# Mutational analysis of a minibinder against an M23 family metallopeptidase

Target, an M23 family metallopeptidase (possibly a single domain): MAQKLILPINKTRITAGYKNANYRKEFGYNHYGVDYTDQQKSDKTVWGSGDGVITHVGWSNSCGNVICAVYKNCQLTNGQVKDLTIRYYHLEKIYVKAGDKITKDTRLGLYGNTGASTGDHLHLEIDTDTKYPNYTPQIGKNSGVLKSGTDSTINPTLALYVKATAPDYQSVKNSGYDTVASSDLQFKNY

Starting binder, 65 residues: MKEVLKILRKPKLSEEDLEEIGNYVRESGKQSEQEEYLLKKYEKYMKKGNYKKAAKALRDIFFTH

Computed backbone of the complex, before any changes:
């Protein structure tokens, strides 16, 4: 049975887009995910996106507190159905552990500013690789865990749906990361 | 973490800078597999006196996500 995954923050503000060209120019590597915050900056809860399983909870100096989850049979906006890994970075609090079954109603944690981060936000990555769920392509290649370094990440707009409140794209336009990215930030309605 | 990121962004890292950051990584808690691999490369290059490659290994620990 295919499921539609939903945005993990109820009132989402987007602050950096997937593979934004200005981000790559400034930092020297791709932005393999989307950066989210709360529109009101009052509720830092990160929710499950659908029916899934937590595959990893951990820490790295780059990513801070990390959650990884696998969601099976996810409906993509292009008509494909795929199993997906979602990685959640920079968390200040984690409420789950590896092996936990989760739903869209599960509180995973609170986004924060842990690791190599410059402000409170969720960095969220979506990957079609469910075999090595813990690794962004650059991290996997650098560690020698991924033999090819193939980029199996996808734009979160391909997989995540808006169920309630449409994202606030205004802050992205004003940040300079959005000079090419407005179409990259368009999430489909559930 | 703020102090470490400031040091890592310097155009050149001294041997003292590299030792300070290396100690930070060792003390920061459980290492991911990627961090363990990169920390081993850092240690290798510090022993060889190749501080340019040691610095790259440390920067990769923090700036690749």
């Amino acid at each position: 049975m295919a499921q539609k995954l939903i945005l993990p923050i109820n009132k989402t503000r987007i602050t950096a887009g997937y593979k934004n060209a200005n981000y790559r120019k400034e930092f020297g590597y791709n932005h393999y995910g989307v950066d989210y915050t709360d529109q009101q900056k009052s509720d830092k809860t990160v929710w499950g996106s659908g029916d899934g399983v937590i595959t990893h909870v951990g820490w790295s100096n780059s990513c801070g507190n990390v959650i990884c989850a696998v969601y099976k049979n996810c409906q993509l906006t292009n008509g494909q159905v795929k199993d997906l890994t979602i990685r959640y970075y920079h968390l200040e609090k984690i409420y789950v552990k590896a092996g936990d079954k989760i739903t869209k109603d599960t509180r995973l944690g609170l986004y924060g500013n842990t690791g190599a981060s410059t402000g409170d936000h969720l960095h969220l990555e979506i990957d079609t690789d469910t075999k090595y769920p813990n690794y962004t392509p650059q991290i996997g290649k650098n560690s020698g865990v991924l033999k090819s370094g193939t980029d199996s990440t996808i734009n979160p707009t391909l997989a995540l749906y808006v169920k309630a409140t449409a994202p606030d794209y205004q802050s992205v336009k004003n940040s300079g990361y959005d000079t090419v990215a407005s179409s990259d930030l368009q999430f489909k309605n559930y | 973490m703020k102090e470490v990121l400031k040091i890592l962004r310097k155009p050149k890292l001294s041997e003292e800078d590299l030792e300070e950051i290396g100690n930070y990584v060792r003390e920061s808690g459980k290492q991911s597999e990627q961090e363990e691999y990169l920390l081993k490369k850092y240690e290798k290059y510090m022993k060889k006196g190749n501080y340019k490659k040691a610095a790259k290994a440390l920067r990769d620990i923090f700036f690749t996500h």

The site on the target combines strand residues (Trp59, Ser60, Cys63, Tyr89, His123), loop residues (including Tyr29, Asn61, Ser62, His90, Ala116 and Tyr135) and short helices (Tyr23, Phe27, Gln138, Ile139, Asn142, Ser143). The starting binder meets it mainly with helix 3, the end of helix 4 and the C-terminal tail, while its N-terminus lies against target Asn61, Gly115 and Ala116.

Both the structures and the effects on binding are computed, not measured. Each mutant of the binder is built on, and compared with, the current lead, which is initially the starting design.

## E33L, Q34L and F62S

If E33L, Q34L and F62S are tested together, the mutant should come out behind the current lead. In the lead, binder Glu33 hydrogen-bonds to target Tyr135, and Gln34 rests against target Tyr135, Ile139 and Ser143. Binder Phe62 lies on target Asn61, with a backbone hydrogen bond to target Ser62. The mutations remove two polar groups from helix 3 and a ring from helix 4. The mutant cannot be placed reliably on the target, so the individual effects are unresolved.

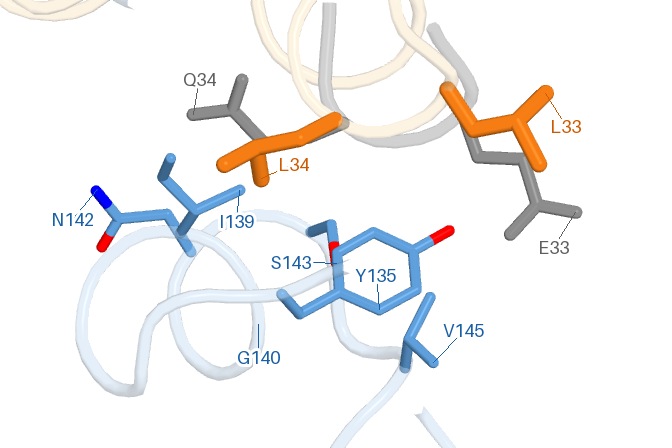
Q34L and E33L, overlaid on the earlier pose near target Tyr135, Ile139 and Ser143, with old side chains in gray, new ones in orange and target residues in blue. Only one of the repeated predictions is pictured each time, with dashes for its possible hydrogen bonds; some don't hold up in repeat predictions, and the text doesn't count them.

## M1F, L5F and I61W

The combination of M1F, L5F and I61W likely disfavors complex formation. Binder Met1 originally touches target Asn61 and Gly115, and Leu5 touches target Ala116. Binder Ile61, in helix 4, contacts target Asn61 and pairs backbone to backbone with target Ser62. Three bulky rings may crowd these loops, but the model yields no dependable pose in which to check this.

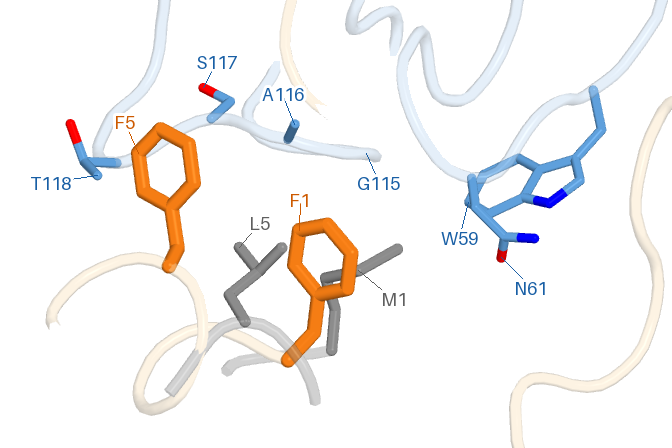
M1F and L5F near target Trp59, Asn61, Gly115 and Ala116.

## V25D, E33D and F63Y

According to the prediction, the V25D/E33D/F63Y mutant binds the target worse than the current lead. Binder Val25, in helix 2, only grazes target Asn61, so a charge there might matter more to the binder's own fold. E33D shortens the side chain that reaches target Tyr135, and F63Y adds a hydroxyl to the tail ring lying on target Tyr29. The mutant's placement is uncertain, and no single cause can be assigned.

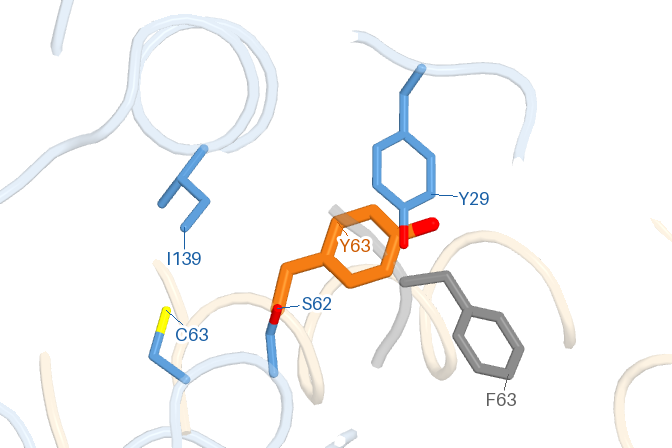
F63Y, overlaid on the earlier pose beside target Tyr29, Ser62, Cys63 and Ile139.

## F62A

With F62A in place, the binder is expected to underperform the current lead. Alanine removes the ring that binder Phe62 sets against target Asn61, and no well-defined complex remains. Alanine could still form the backbone bond to target Ser62, which suggests that the side chain itself matters, either at the interface or in supporting helix 4.

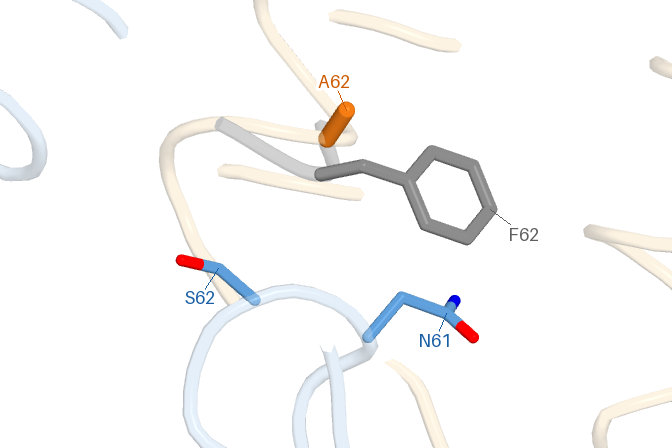
F62A, overlaid on the earlier pose next to target Asn61 and Ser62.

## F62T

F62T: a worse binder, by prediction. Threonine is larger than alanine, but it is polar, less suited to a helix and unable to cover target Asn61 as a ring can. The binding mode is again unresolved. Together, the two single mutants suggest that binder position 62 needs a large nonpolar side chain.

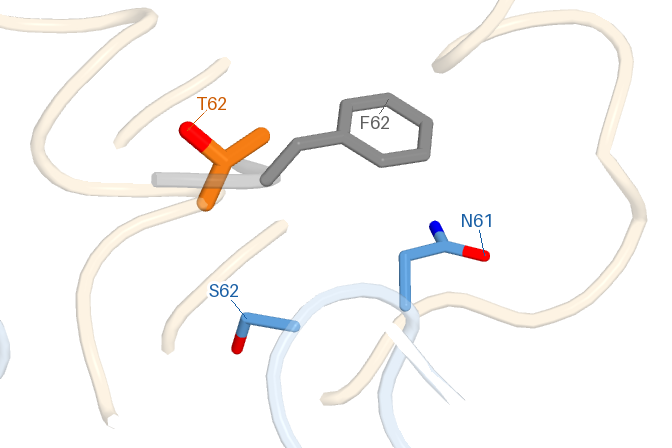
F62T next to target Asn61 and Ser62.

## V25F, E33D and Q34A

All told, the V25F/E33D/Q34A mutant is predicted to bind the target more weakly. It enlarges binder Val25 at the edge of the interface, shortens the acid that bonds to target Tyr135, and removes most of the side chain facing target Tyr135, Ile139 and Ser143. Helix 3 may lose its hold, although without a trustworthy pose an effect of V25F is equally possible.

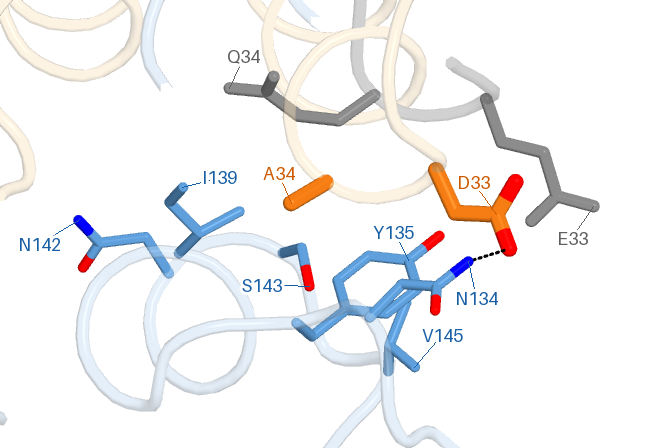
Q34A and E33D near target Tyr135, Ile139, Asn142 and Ser143.

## E35R

If E35R is tested, it should come out behind the current lead. Binder Glu35, in helix 3, sits against target Ser60 and Asn61 and hydrogen-bonds to both the backbone and the side chain of the latter. Arginine is longer and positively charged, and it donates hydrogen bonds where a carboxylate accepts them. That mismatch may explain why the mutant finds no convincing position on the target.

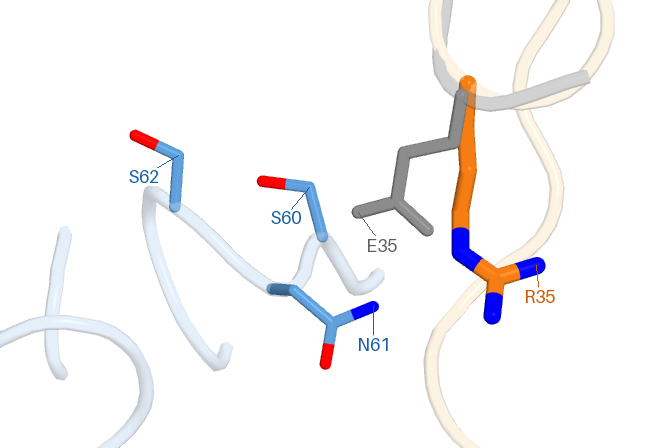
E35R, overlaid on the earlier pose by target Ser60, Asn61 and Ser62.

## E35V

E35V likely disfavors complex formation. Valine's side chain cannot make either hydrogen bond to target Asn61, and the pose is again indeterminate. Since a small nonpolar residue and a long basic one both fall behind, binder position 35 appears to need a hydrogen-bond acceptor.

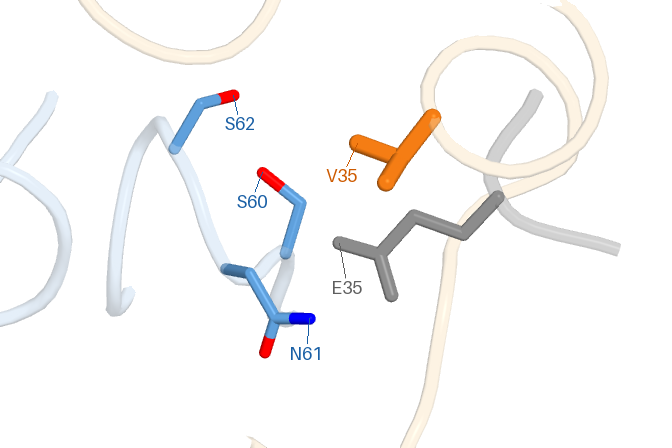
E35V by target Ser60, Asn61 and Ser62.

## F63M

According to the prediction, the F63M mutant binds the target far better than the current lead. Binder Phe63 contacts target Tyr29 through packing and a backbone hydrogen bond. Met63 keeps the packing, also reaches target Ile139, and directs its backbone bond to target Ser62 instead. A flexible, unbranched side chain plausibly fits between these nonpolar neighbors better than a rigid ring.

Helix 3 adjusts as well: binder Tyr37, Leu38 and Lys41 gain contacts with target Gly144, Ser143 and the Asn142 backbone, respectively. A few contacts disappear, including the bond from binder Ser28 to target Asn61. F63M is carried forward.

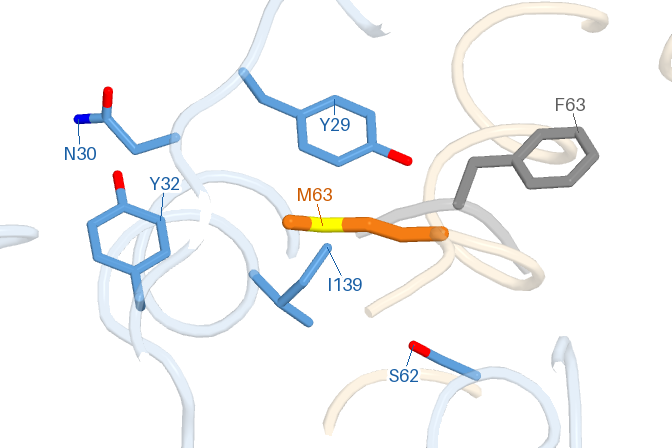
F63M among target Tyr29, Tyr32, Ser62 and Ile139.

## L5F

With L5F in place, the binder is predicted to underperform the current lead. Phenylalanine at this helix 1 position touches target Ala116 just as leucine does, so the extra bulk finds no new partner. Binder Thr64 gains a hydrogen bond to target Tyr23, but binder Met1 leaves target Asn61 and binder Tyr37 leaves target Gly144. The ring may shift the binder's seating.

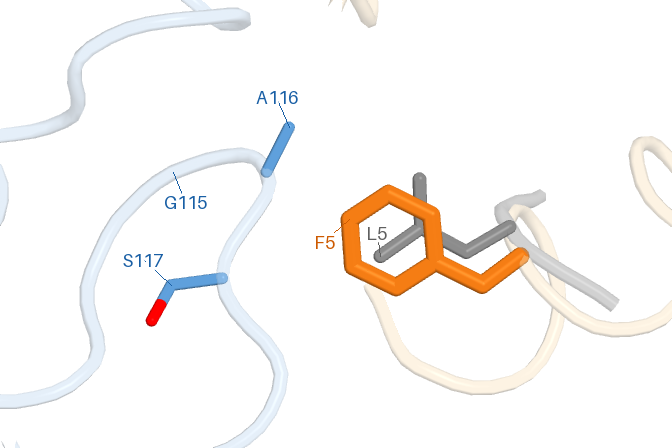
L5F beside target Gly115, Ala116 and Ser117.

## E33I, K56A and H65F

E33I with K56A and H65F: a worse binder in the model. Binder Ile33 exchanges the hydrogen bond to target Tyr135 for contact with target Val145. K56A, in helix 4, removes a marginal contact with target Asn142. At the C-terminus, binder Phe65 still lies against target Cys63, Tyr89 and His123 and adds target Tyr29 and Ile139, but it lacks histidine's hydrogen bond to target Ser62. The new nonpolar contacts may not repay the lost polar ones, though the three effects cannot be separated.

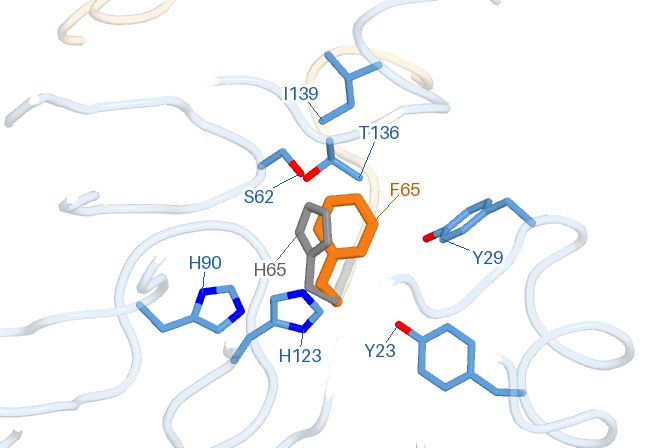
H65F among target Tyr23, Tyr29, Ser62, His90, His123 and Ile139.

## T64P

All told, the T64P mutant is predicted to bind the target more strongly. In the tail, binder Thr64 makes backbone hydrogen bonds to target Tyr23 and Tyr29, bonds to Tyr29 through its hydroxyl, and touches target Ala116. Pro64 retains only the bond to Tyr23 and settles against target Phe27 and Tyr29. Proline packs well on aromatic rings and restricts the backbone, which may lower the cost of ordering the tail.

Target Tyr29 also gains hydrogen bonds to the backbone of binder Arg59 and Asp60, while binder His65 gives up contacts with target His90 and His121. T64P joins F63M in the current lead.

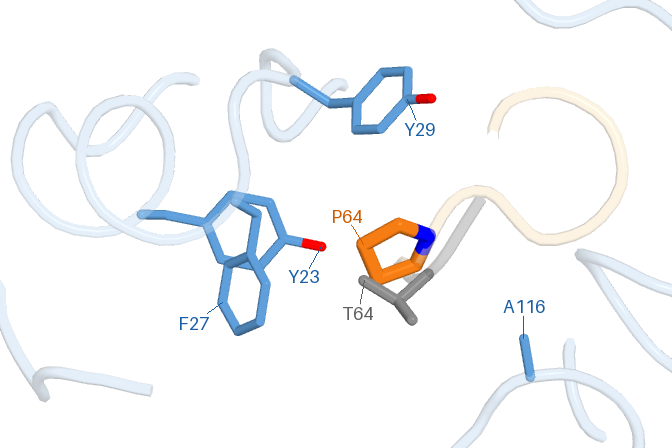
T64P with target Tyr23, Phe27, Tyr29 and Ala116.

## K2R

If K2R is tested, it should come out about level with the current lead. Neither lysine nor arginine at this helix 1 position contacts the target consistently, and the charge is conserved. Binder Glu35 loses a hydrogen bond to target Ser60, with no evident consequence. The lead keeps Lys2.

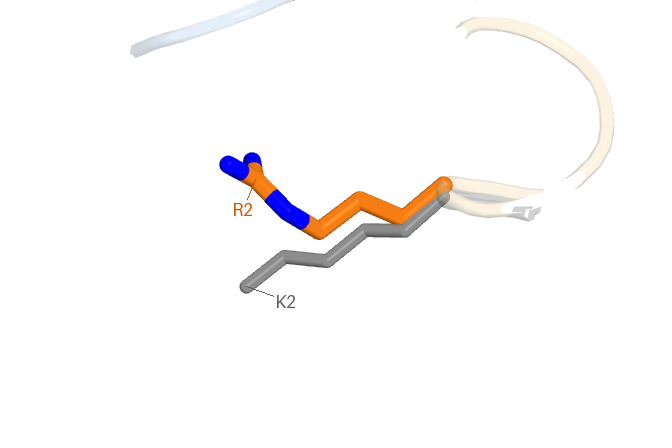
K2R, with no target residue near enough to be drawn.

## P64N

P64N likely disfavors complex formation, and by a wide margin. Binder Asn64 keeps contact with target Phe27 and makes more hydrogen bonds than proline, to target Tyr23 and Tyr29, yet it no longer packs against Tyr29. Elsewhere, binder Glu35 loses bonds to target Ser60 and Ser62, and binder Arg59 loses its bond to target Tyr29. With both threonine and asparagine behind proline, rigidity and ring packing seem to count for more here than hydrogen bonding.

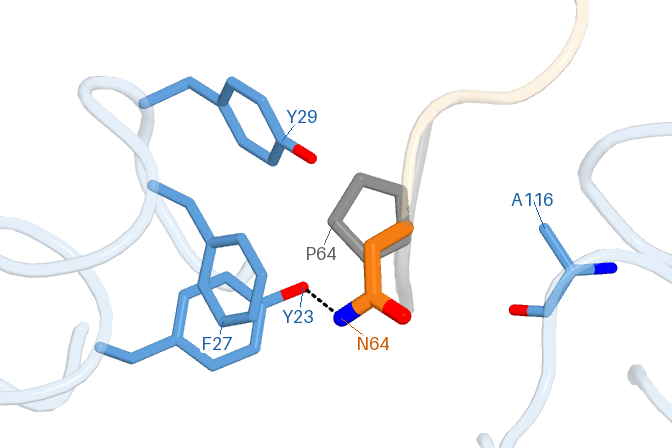
P64N with target Tyr23, Phe27, Tyr29 and Ala116.

## D60T

According to the prediction, the D60T mutant binds the target worse than the current lead. Binder Asp60, in helix 4, holds target Tyr29 through both backbone and side-chain hydrogen bonds and touches target Ile139. Thr60 stays on Ile139 but bonds to target Asn142 instead. Binder Gln34 also loses its contacts with target Thr136. Despite some added packing elsewhere, the exchange suggests that the link to target Tyr29 is the more valuable one.

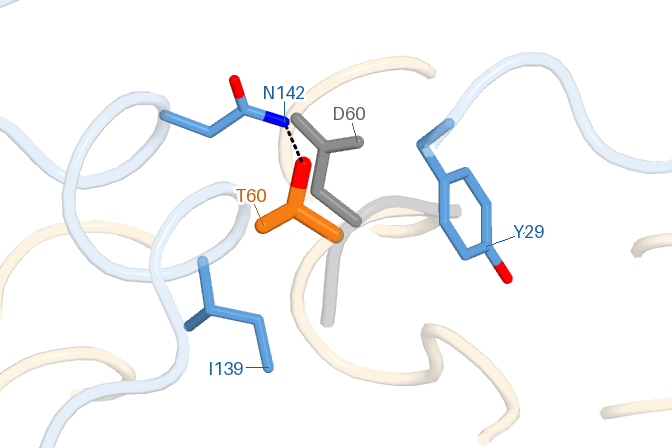
D60T near target Tyr29, Ile139 and Asn142.

## E20K, E35D and H65P

With E20K, E35D and H65P in place, the binder is predicted to outperform the current lead. Binder position 20, in helix 2, has no persistent target contact with either charge. Binder Asp35 gives up glutamate's hydrogen bonds to target Ser60 and Ser62 but keeps both to target Asn61, consistent with the need for an acceptor there.

Binder Pro65 loses histidine's bond to target Ser62. It preserves the backbone bond to target Tyr23 and the packing on target Cys63, Tyr89 and His123, and it adds target His90. A second proline may stiffen the tail further. In helix 3, binder Ser32 gains contact with target Ser60 and binder Glu33 regains its bond to target Tyr135. All three mutations are carried forward, and none can be credited alone.

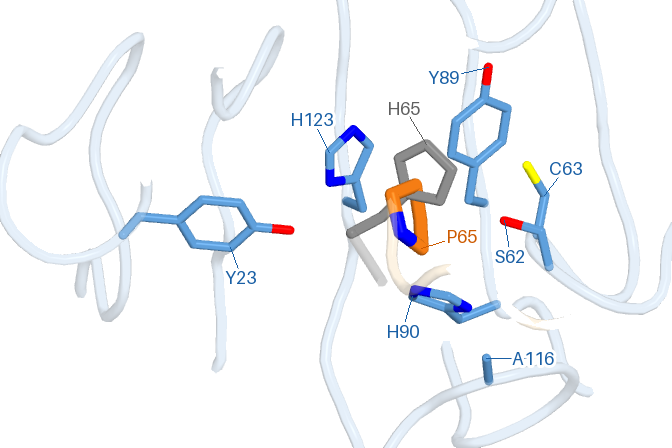
H65P among target Tyr23, Ser62, Cys63, Tyr89, His90 and His123.

## Final design

The best design overall carries E20K, E35D, F63M, T64P and H65P: MKEVLKILRKPKLSEEDLEKIGNYVRESGKQSEQDEYLLKKYEKYMKKGNYKKAAKALRDIFMPP

It is predicted to bind far better than the starting design, and its interface is modelled with confidence.

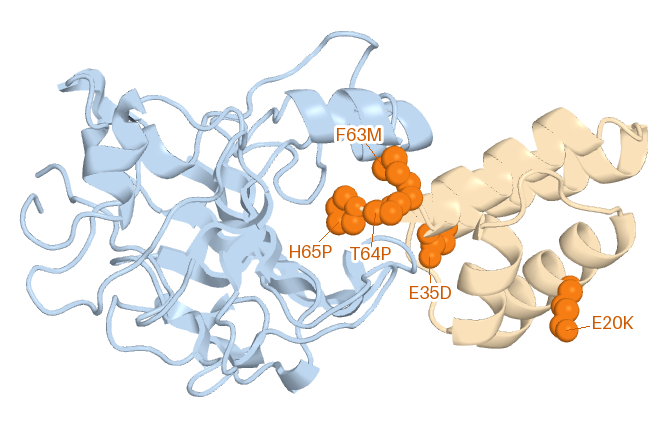
The final complex, with the target in pale blue, the binder in pale orange and the side chains that differ from the start as orange spheres.

## What the target wants from a binder

The predictions favor a stiff, largely nonpolar C-terminal tail. Binder position 63 suits a flexible methionine, which finally rests on target Tyr29 and Gln138. Position 64 suits proline, near the target's aromatic rings. Proline at 65 fits against target Cys63, Tyr89, His90 and His123, although it is tested only in combination. The tail's backbone supplies hydrogen bonds to target Tyr23, Tyr29 and Ser62.

Target Asn61 is the other focus. The predictions favor an acidic side chain at binder position 35 to bond with it, and a large nonpolar one at 62 to lie against it alongside binder Ile61. They also favor keeping binder Asp60 and Leu5. Binder Glu33 and Gln34 contact target Tyr135 and Ile139, but the evidence for retaining them comes only from combined mutants.

The substitutions to avoid, on these predictions, are arginine or valine at binder position 35, small residues at 62, threonine at 60, polar replacements for Pro64 and an aromatic ring at 5.